The target is acylphosphatase.

Target sequence: MNRDSEMLRLHIFISGRVQGVGFRNFIRTKAEELNLTGWIKNLEDGRVEAVFAGRENKVKEISAAVQTGPSLARVDNVDSKQEEYVDEFDKFRIVF

Starting antibody Fv, with heavy and light each numbered sequentially: VH: EVQLQQSGPELVKPGASVKVSCKASGYDITNHATYWVKQNHGESLEWIAYIIARYDKTFYNQKFQGKATVTLDKSSSTAFMHLNSLTSEDSAVYYCARGNSGFHFWGQGTLVTVSA VL: QAVVTQESALTTSPGETVTLTCRSSTGAITLDHDANWVQEKPDHLFSGLIGVLGLRYPGVPARFSGSLTGDKAVLTITGAQTEDEAIYFCALWYNNYWVFGGGTKLTVL

Structure prediction before any mutation:
């Protein structure tokens, strides 16, 4: 709670029925609402890959949203890594 | 590589003050919190404070309110902790640490000895 | 004030899996406690292992993992090595302050 000012960089790989179900747009909308930066993309192997950077409490919020996904998705696994935070992004982007 | 270089040992008399420095290198000090920790004679650790340079915010353990003051100079990439009104209970090794939401990289420690 | 409790000492052997535990006097440890694990090697050489969400800090060997099990925070060393002989501290966040456990001395024989 009081540490919402600390910055976090979270790198996530999402497995399941996560492509072609509006997953990237669902997450982009949530990231923008939370003032997070980073990116999200579809991988050739069927996974979704994302990086979220910003205030710790907001990164925790979007990591929970990833576990659920949009109504058409089925999230089977989420593999997360914390990485060194640097000030590298100006907004959240869908990457192709 | 990330490094935190602390100032050397201090031997001071009761009632004096001391200022410990912590020079950060290998990263932008505004991207991470800087923590201060006390290691007591029994090897126990106590959190003192942290400072977030990006937002110019400080957070203190209530136990150290009035005893410790933490500051940071962005231009020199150096954090400081000032301890006032020293007593023998303040004799300890003091560490700075760089956060990545916690205690990731640590300085080498600064021995403070308060002796009459 | 909360008290954080750890085993005082544990002994293991190279290649073995060992678990270190961390308990809170206030009850079950949750993700909101941001359980951190810190290693102290001889001559006051401190380094962080596990941080927020139970995740390894960058550069930490994969044999170290953090989890929440039952009411406790747990550090697991899978395939302990002789260089893992050290003191391990946990730290818990209680909304506006950190509390360190007393540390566990791990001996690797």
């Amino acid at each position: 709670m009081n540490r919402d000012s600390e910055m976090l960089r979270l790198h996530i790989f999402i497995s399941g029925r996560v492509q072609g179900v509006g997953f990237r747009n669902f997450i982009r909308t949530k990231a923008e609402e939370l003032n997070l930066t980073g990116w999200i993309k579809n991988l050739e192997d069927g996974r979704v890959e994302a990086v979220f950077a910003g205030r710790e409490n907001k990164v925790k919020e979007i990591s929970a949203a990833v576990q659920t996904g949009p109504s058409l998705a089925r999230v089977d696994n989420v593999d997360s890594k914390q990485e060194e935070y640097v000030d590298e992004f100006d907004k959240f982007r869908i990457v192709f | 590589e990330v490094q935190l270089q602390q100032s050397g040992p201090e031997l001071v008399k009761p009632g004096a003050s001391v200022k410990v420095s912590c020079k950060a290198s290998g990263y932008d000090i505004t991207n991470h919190a800087t923590y201060w920790v006390k290691q007591n004679h029994g090897e126990s650790l106590e959190w003192i404070a942290y400072i977030i340079a990006r937002y110019d915010k400080t957070f203190y353990n209530q136990k150290f309110q009035g005893k410790a003051t933490v500051t940071l100079d962005k231009s020199s990439s150096t954090a400081f902790m000032h301890l006032n009104s020293l007593t023998s209970e303040d004799s300890a090794v003091y560490y700075c640490a760089r956060g990545n939401s916690g205690f990731h990289f640590w300085g080498q420690g600064t021995l403070v000895t308060v002796s009459a | 004030q909360a008290v954080v409790t750890q085993e005082s000492a544990l002994t293991t052997s190279p290649g073995e899996t060992v678990t270190l535990t961390c308990r809170s006097s206030t009850g079950a440890i949750t993700l909101d406690h941001d359980a951190n694990w810190v290693q102290e090697k001889p001559d006051h050489l401190f380094s962080g292992l596990i941080g927020v969400l139970g995740l390894r800090y960058p550069g930490v060997p994969a044999r170290f993992s953090g989890s929440l099990t039952g009411d406790k925070a747990v550090l697991t060393i899978t395939g302990a090595q002789t260089e893992d002989e050290a003191i391990y501290f946990c730290a818990l966040w209680y909304n506006n302050y950190w509390v360190f456990g007393g540390g566990t001395k791990l001996t690797v024989l």

All structures and binding effects described here are computed predictions, and none has been measured.

## Mutant 1

The edits are heavy I52F + light G51E. Heavy I52, in CDR-H2, rests against target S5, while light G51, in the framework, grazes target Q82.

Predicted binding is much weaker, and the starting antibody remains the working design. The mutant has no reliable placement on the target. Both edits add bulk, so crowding is a plausible cause.

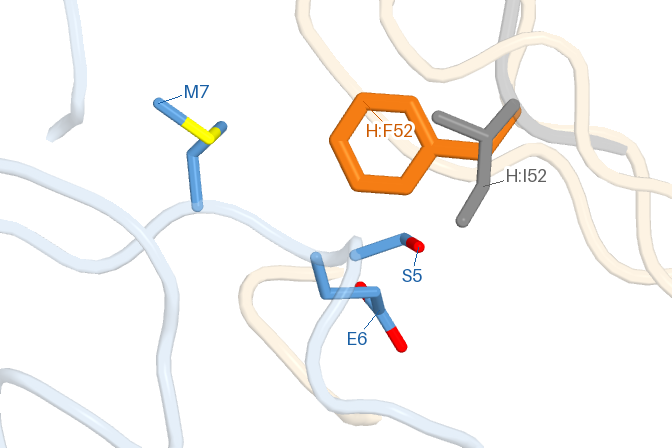
Heavy I52F overlaid on the earlier pose near target S5, E6 and M7, with the old side chain gray, the new one orange and target residues blue. Throughout, dashed lines are the polar contacts of just the one model drawn; a bond that most other predictions lack is treated as absent in the text.

## Mutant 2

Next comes heavy Y27K + heavy R54A + light Y57K. Heavy Y27 (CDR-H1) brushes target E84, heavy R54 (CDR-H2) touches target M7 and forms a salt bridge with D87, and light Y57 (CDR-L2) lies against target Q82.

These edits are expected to hurt badly and are dropped. The complex is too uncertain to inspect, but alanine cannot make the salt bridge, which may contribute.

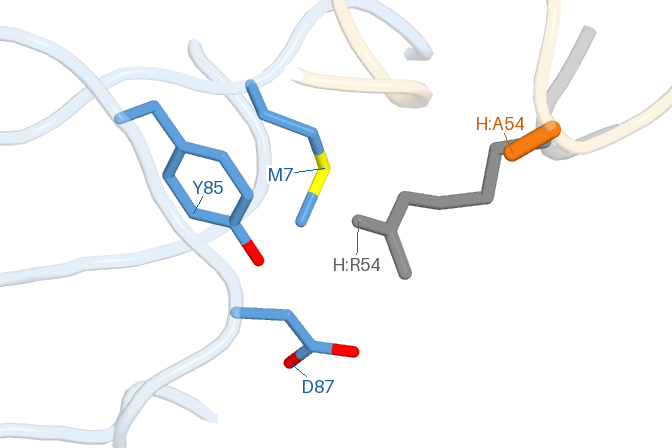
Heavy R54A overlaid on the earlier pose, with target M7, Y85 and D87.

## Mutant 3

This mutant combines heavy N31S + light Y57S + light N95M. Heavy N31 (CDR-H1) meets target Y85, light Y57 covers target Q82, and light N95 (CDR-L3) just reaches target M1 and N2.

The predicted effect is strongly negative, so nothing is kept. No dependable binding geometry emerges. As in mutant 2, light 57 loses its ring, making it a shared suspect.

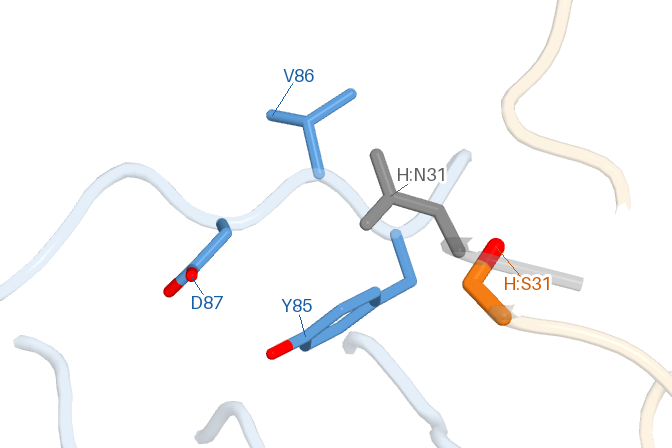
Heavy N31S beside target Y85, V86 and D87.

## Mutant 4

In heavy K57H + light L55I + light W93L, the main contacts at stake are light-chain ones. Light L55 (CDR-L2) lies along target S80, K81 and Q82, with a backbone hydrogen bond to Q82, and light W93 (CDR-L3) touches target R3. Heavy K57 (CDR-H2) only skims target S5.

The set is expected to hurt severely and is discarded. Its position on the target is unresolved. Aromatic faces suit arginine, so losing the tryptophan could matter.

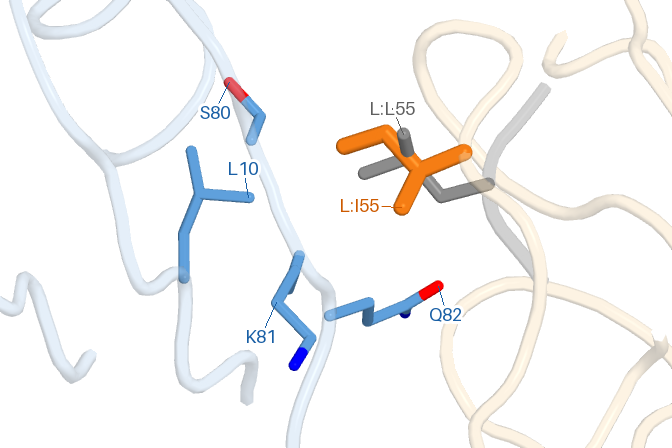
Light L55I with target L10, S80, K81 and Q82.

## Mutant 5

Here the edits are heavy S101Q + light D34Y + light W98Y. Heavy S101 (CDR-H3) hydrogen-bonds to target E56 and, through its backbone, to E6. Light D34 (CDR-L1) forms salt bridges with target R3 and K60, despite the like charge of nearby target E56. Light W98 (CDR-L3) also touches target R3.

Predicted binding is far weaker, and the working design stands. With no trustworthy complex, we can only infer a cost from removing the acid or enlarging two small residues.

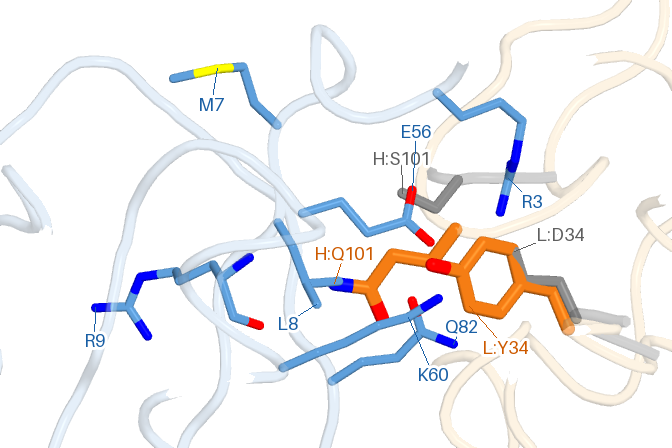
Light D34Y and heavy S101Q overlaid on the earlier pose, among target R3, M7, L8, R9, E56, K60 and Q82.

## Mutant 6

Heavy N31D + heavy Y35R + heavy R98K alters residues that, respectively, touch target Y85, hydrogen-bond to target E6 from CDR-H1, and pair with target E84 from CDR-H3.

The predicted effect is large and negative, and the edits are left behind. Arginine near a glutamate sounds attractive, yet no convincing pose results. Side-chain shape may matter here as well as charge.

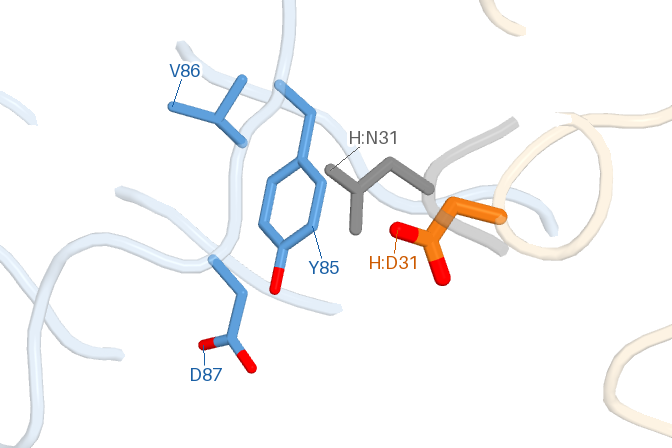
Heavy N31D near target Y85, V86 and D87.

## Mutant 7

Now consider heavy Y50E + heavy Y55W + light L55Y. In CDR-H2, heavy Y50 leans on target R3 and heavy Y55 on target S5. Light L55 follows the target strand from S80 to Q82.

Predicted binding is again much weaker, so none is retained. The pose is uncertain, and either the lost ring at heavy 50 or the bulkier replacements elsewhere could be responsible.

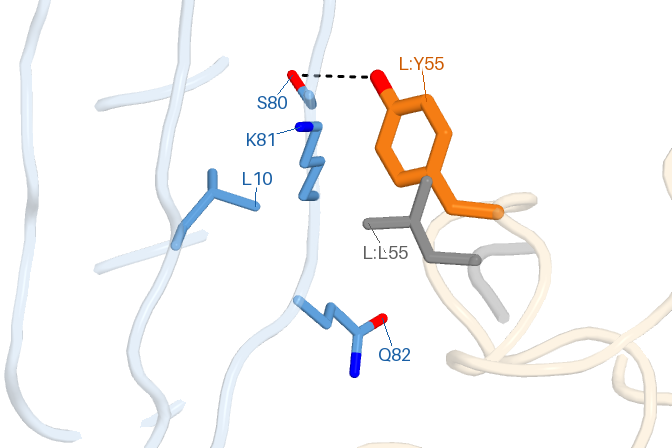
Light L55Y beside target L10, S80, K81 and Q82.

## Mutant 8

Heavy F59L + light L55S pairs a CDR-H2 residue that makes no consistent target contact with the leucine lying along target S80 to Q82.

Predicted binding is essentially unchanged, and the working design stays. Light S55 still touches target S80 and K81 and hydrogen-bonds to Q82. Light L53 gains target K60 and S63, and light R56 pairs with target D79. Meanwhile, heavy N31, Y35 and R54 lose their contacts with target Y85, E6 and M7, respectively. The gains and losses may cancel.

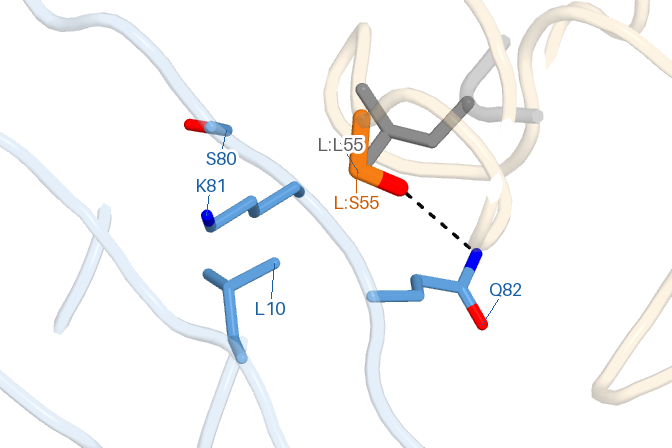
Light L55S with target L10, S80, K81 and Q82.

## Mutant 9

The edits are heavy I52S + heavy S101V. Heavy I52 sits against target S5, and heavy S101 hydrogen-bonds to target E6 and E56.

The pair is expected to help, and it becomes the working design. Heavy V101 keeps the backbone bond to target E6 and trades the E56 hydrogen bond for close contact with L8 and E56. Heavy S52 only grazes target S5, while heavy F59 now reaches target N2. A compact nonpolar group beside the target's leucine may be useful, though the edits are not tested separately.

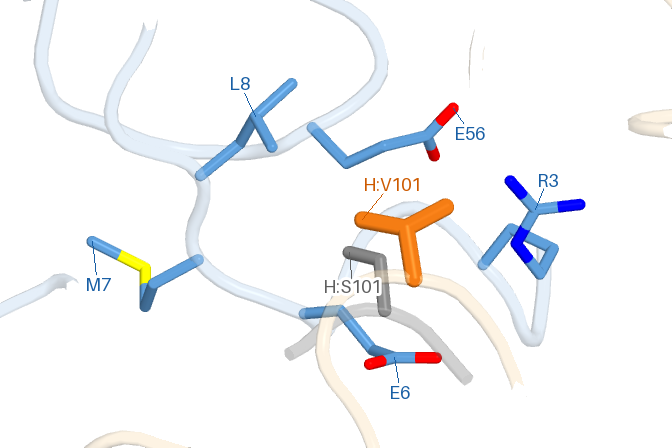
Heavy S101V among target R3, E6, M7, L8 and E56.

## Mutant 10

This one carries heavy Y27P + light Y57L + light P58I. Heavy Y27 brushes target E84, light Y57 meets target Q82, and light P58 (CDR-L2) touches target Q82 and E83.

The predicted effect is sharply negative, and all are dropped. The antibody cannot be placed with confidence. Adding one proline and removing another could reshape the loops, and the light 57 ring is missing again.

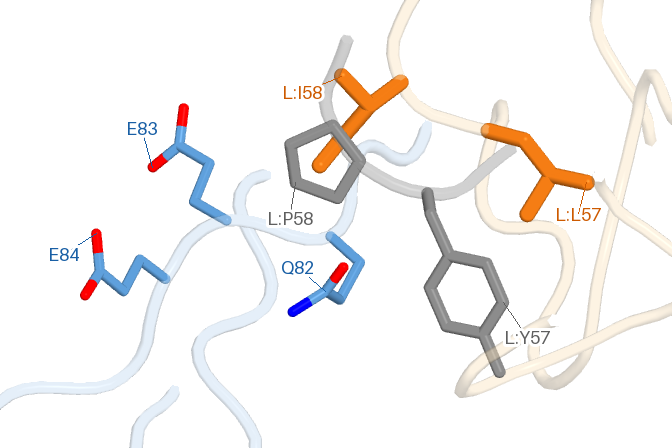
Light P58I and Y57L near target Q82, E83 and E84.

## Mutant 11

Next is heavy S52N + heavy Y55S + light L55N. In the working design, heavy S52 skims target S5, heavy Y55 touches target S5 and R55, and light L55 touches target S80 and Q82.

Predicted binding is weaker, so the set is not adopted. Yet hydrogen bonds appear: heavy N52 to target D4 and the S5 backbone, heavy S55 to target D4, and light N55 to target S80. Since polar groups must shed water to bond, these may not repay the lost ring contact. Heavy Y35 and F59 also lose close contact with target E6 and N2, respectively.

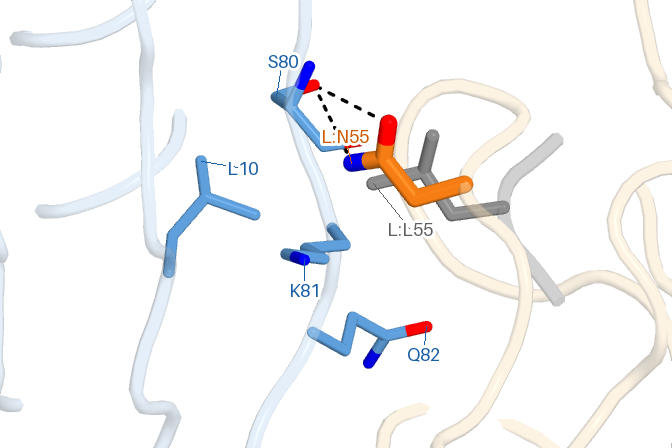
Light L55N alongside target L10, S80, K81 and Q82.

## Mutant 12

Heavy R54D + heavy F59Y + light D34A changes the partners of target M7 and D87 (heavy R54), target M1 and N2 (heavy F59), and target R3 and K60 (light D34).

The combination is expected to hurt greatly and is set aside. No credible pose is found. The likely problem is charge, since light A34 cannot form salt bridges and heavy D54 would put an acid near target D87.

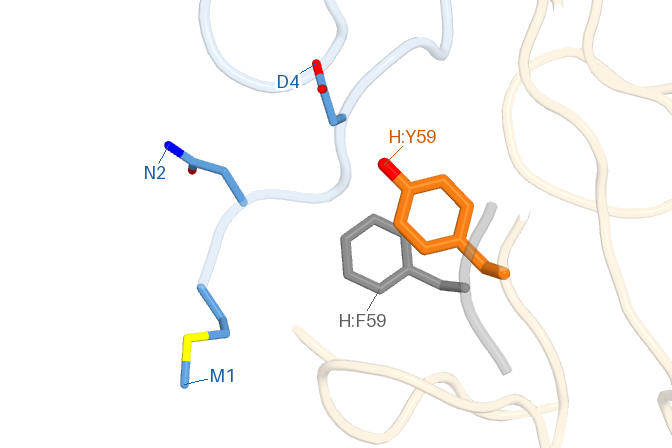
Heavy F59Y near target M1, N2 and D4.

## Mutant 13

The edits are heavy Y50N + heavy R54Y + light W98Y. Heavy Y50 currently hydrogen-bonds to the target N2 backbone, heavy R54 engages target M7 and D87, and light W98 lies against target R3.

The predicted effect is negative, leaving the working design in place. Heavy N50 has no lasting contact, heavy Y54 touches target R55 in place of M7 and D87, and light Y98 only brushes target R3. Losing the salt bridge and thinning the aromatic contacts probably both contribute.

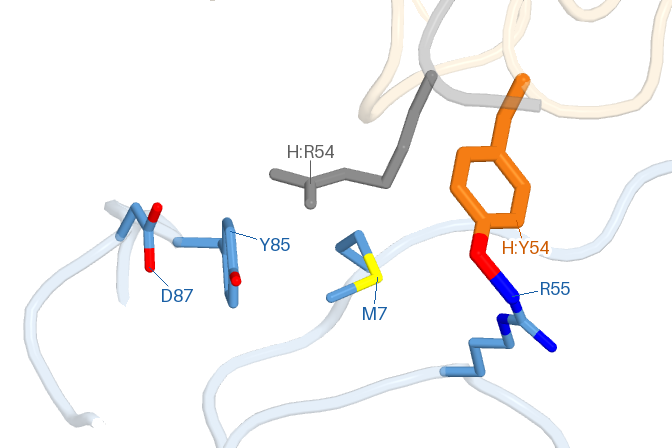
Heavy R54Y with target M7, R55, Y85 and D87.

## Mutant 14

Light L31I + light Y57T + light N95K involves glancing contacts from light L31 (CDR-L1) to target K60 and from light N95 to target M1, plus light Y57 against target Q82.

Predicted binding is far weaker, and the edits are discarded. Light I31 gains a backbone hydrogen bond to target K60, but light T57 and K95 make no regular contact. Heavy N100 (CDR-H3) now bonds to target Q82 through its backbone instead of its side chain. Disturbing the surroundings of Q82 may be the cost.

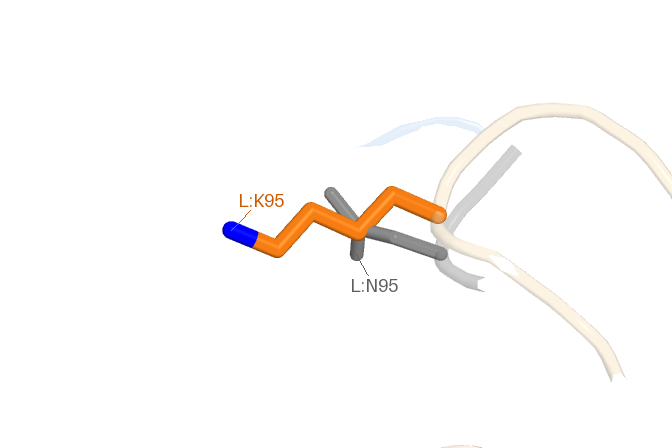
Light N95K, with no target residue close enough to draw.

## Mutant 15

In heavy S52T + light R56Q + light N96D, the old residues have little contact. Heavy S52 grazes target S5, light R56 (CDR-L2) grazes target Q82, and light N96 (CDR-L3) has no regular partner.

The predicted effect is positive, and all three join the working design. Heavy T52 sits more snugly against target S5, perhaps through its added methyl. Light Q56 still skims target Q82 and light D96 just reaches target M1, so contacts say little about their roles.

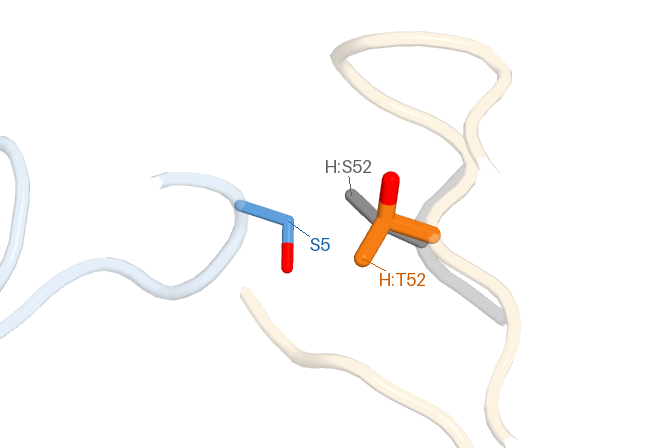
Heavy S52T beside target S5.

## Mutant 16

Heavy Y50F + heavy T52S + heavy Y55F stays within CDR-H2. Heavy Y50 touches target R3, heavy T52 touches target S5, and heavy Y55 spans target S5, M7 and R55.

Predicted binding is stronger, making this the working design. The old contacts persist, while heavy F50 adds target S5, heavy F55 adds target E6, and heavy S52 hydrogen-bonds to the target S5 backbone. Heavy K57 gains target S5 and a bond to the R3 backbone. Rings without hydroxyls may let the loop settle closer, though no single edit can be credited.

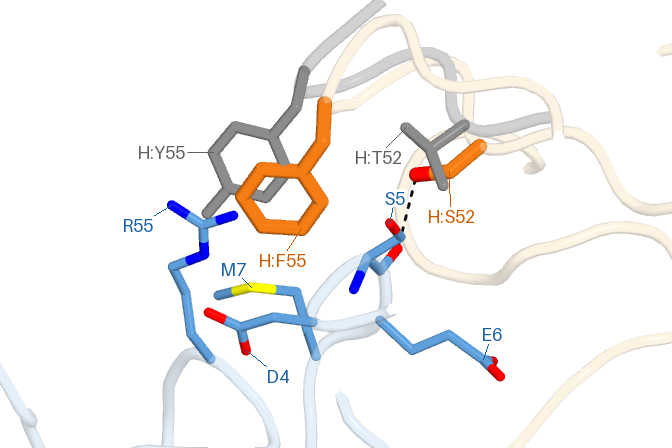
Heavy Y55F and T52S with target D4, S5, E6, M7 and R55.

## Mutant 17

The edits are heavy F55R + heavy K57R. Heavy F55 covers target S5, E6, M7 and R55. Heavy K57 touches target S5 and bonds to the R3 backbone, close to the like charge of target R55.

This pair is expected to hurt and is not kept. Heavy R55 retains only target R55, positive against positive, and heavy R57 loses its hold. Repulsion and lost ring contact are likely reasons.

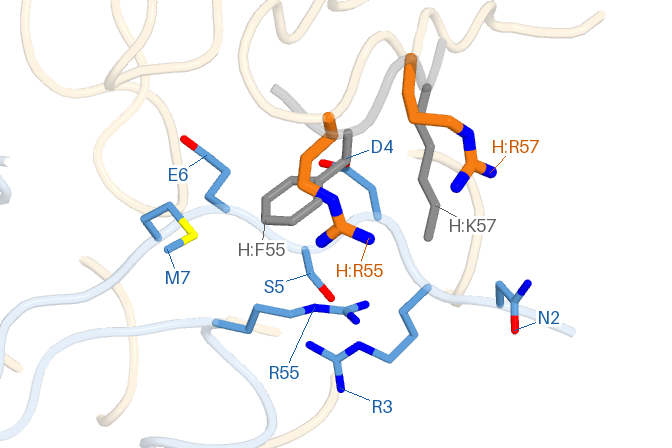
Heavy F55R and K57R near target N2 through M7 and R55.

## What this target wants

Mutant 16 is the best design overall, with much stronger predicted binding than the start and a confidently modelled interface. It carries heavy Y50F + I52S + Y55F + S101V and light R56Q + N96D.

Final sequence: VH: EVQLQQSGPELVKPGASVKVSCKASGYDITNHATYWVKQNHGESLEWIAFISARFDKTFYNQKFQGKATVTLDKSSSTAFMHLNSLTSEDSAVYYCARGNVGFHFWGQGTLVTVSA VL: QAVVTQESALTTSPGETVTLTCRSSTGAITLDHDANWVQEKPDHLFSGLIGVLGLQYPGVPARFSGSLTGDKAVLTITGAQTEDEAIYFCALWYNDYWVFGGGTKLTVL

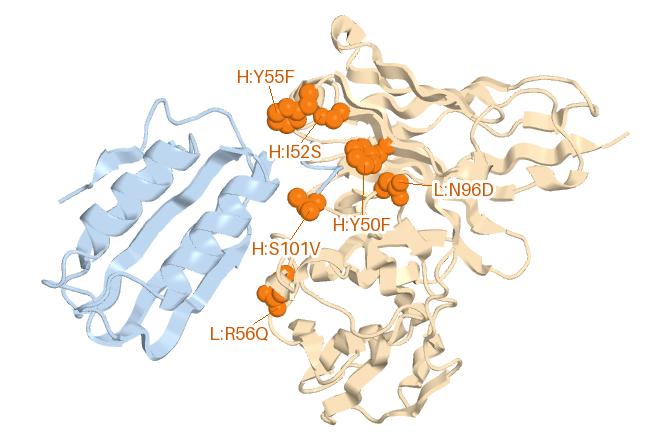
The final complex, with the target pale blue, the binder pale orange and side chains that differ from the start as orange spheres.

Along the target's N-terminal loop, the predictions favor phenylalanine at heavy 50 and 55, a small hydroxyl-bearing residue at heavy 52, and valine at heavy 101, whose backbone bonds to target E6. They also favor keeping heavy Y35 at target E6 and light W93 at target R3.

Elsewhere, they favor retaining the salt bridges from heavy R54 to target D87, heavy R98 to target E84, and light D34 to target R3 and K60. Target Q82 is held by heavy N100 and light L55, Y57 and P58. Every mutant replacing light Y57 has much weaker predicted binding, whereas light 55 appears to tolerate serine.

The predictions discourage bulk at heavy 52, added positive charge facing target R55, and trading ring contacts for hydrogen bonds. Because every mutant combines edits, these preferences are inferences from the overall pattern.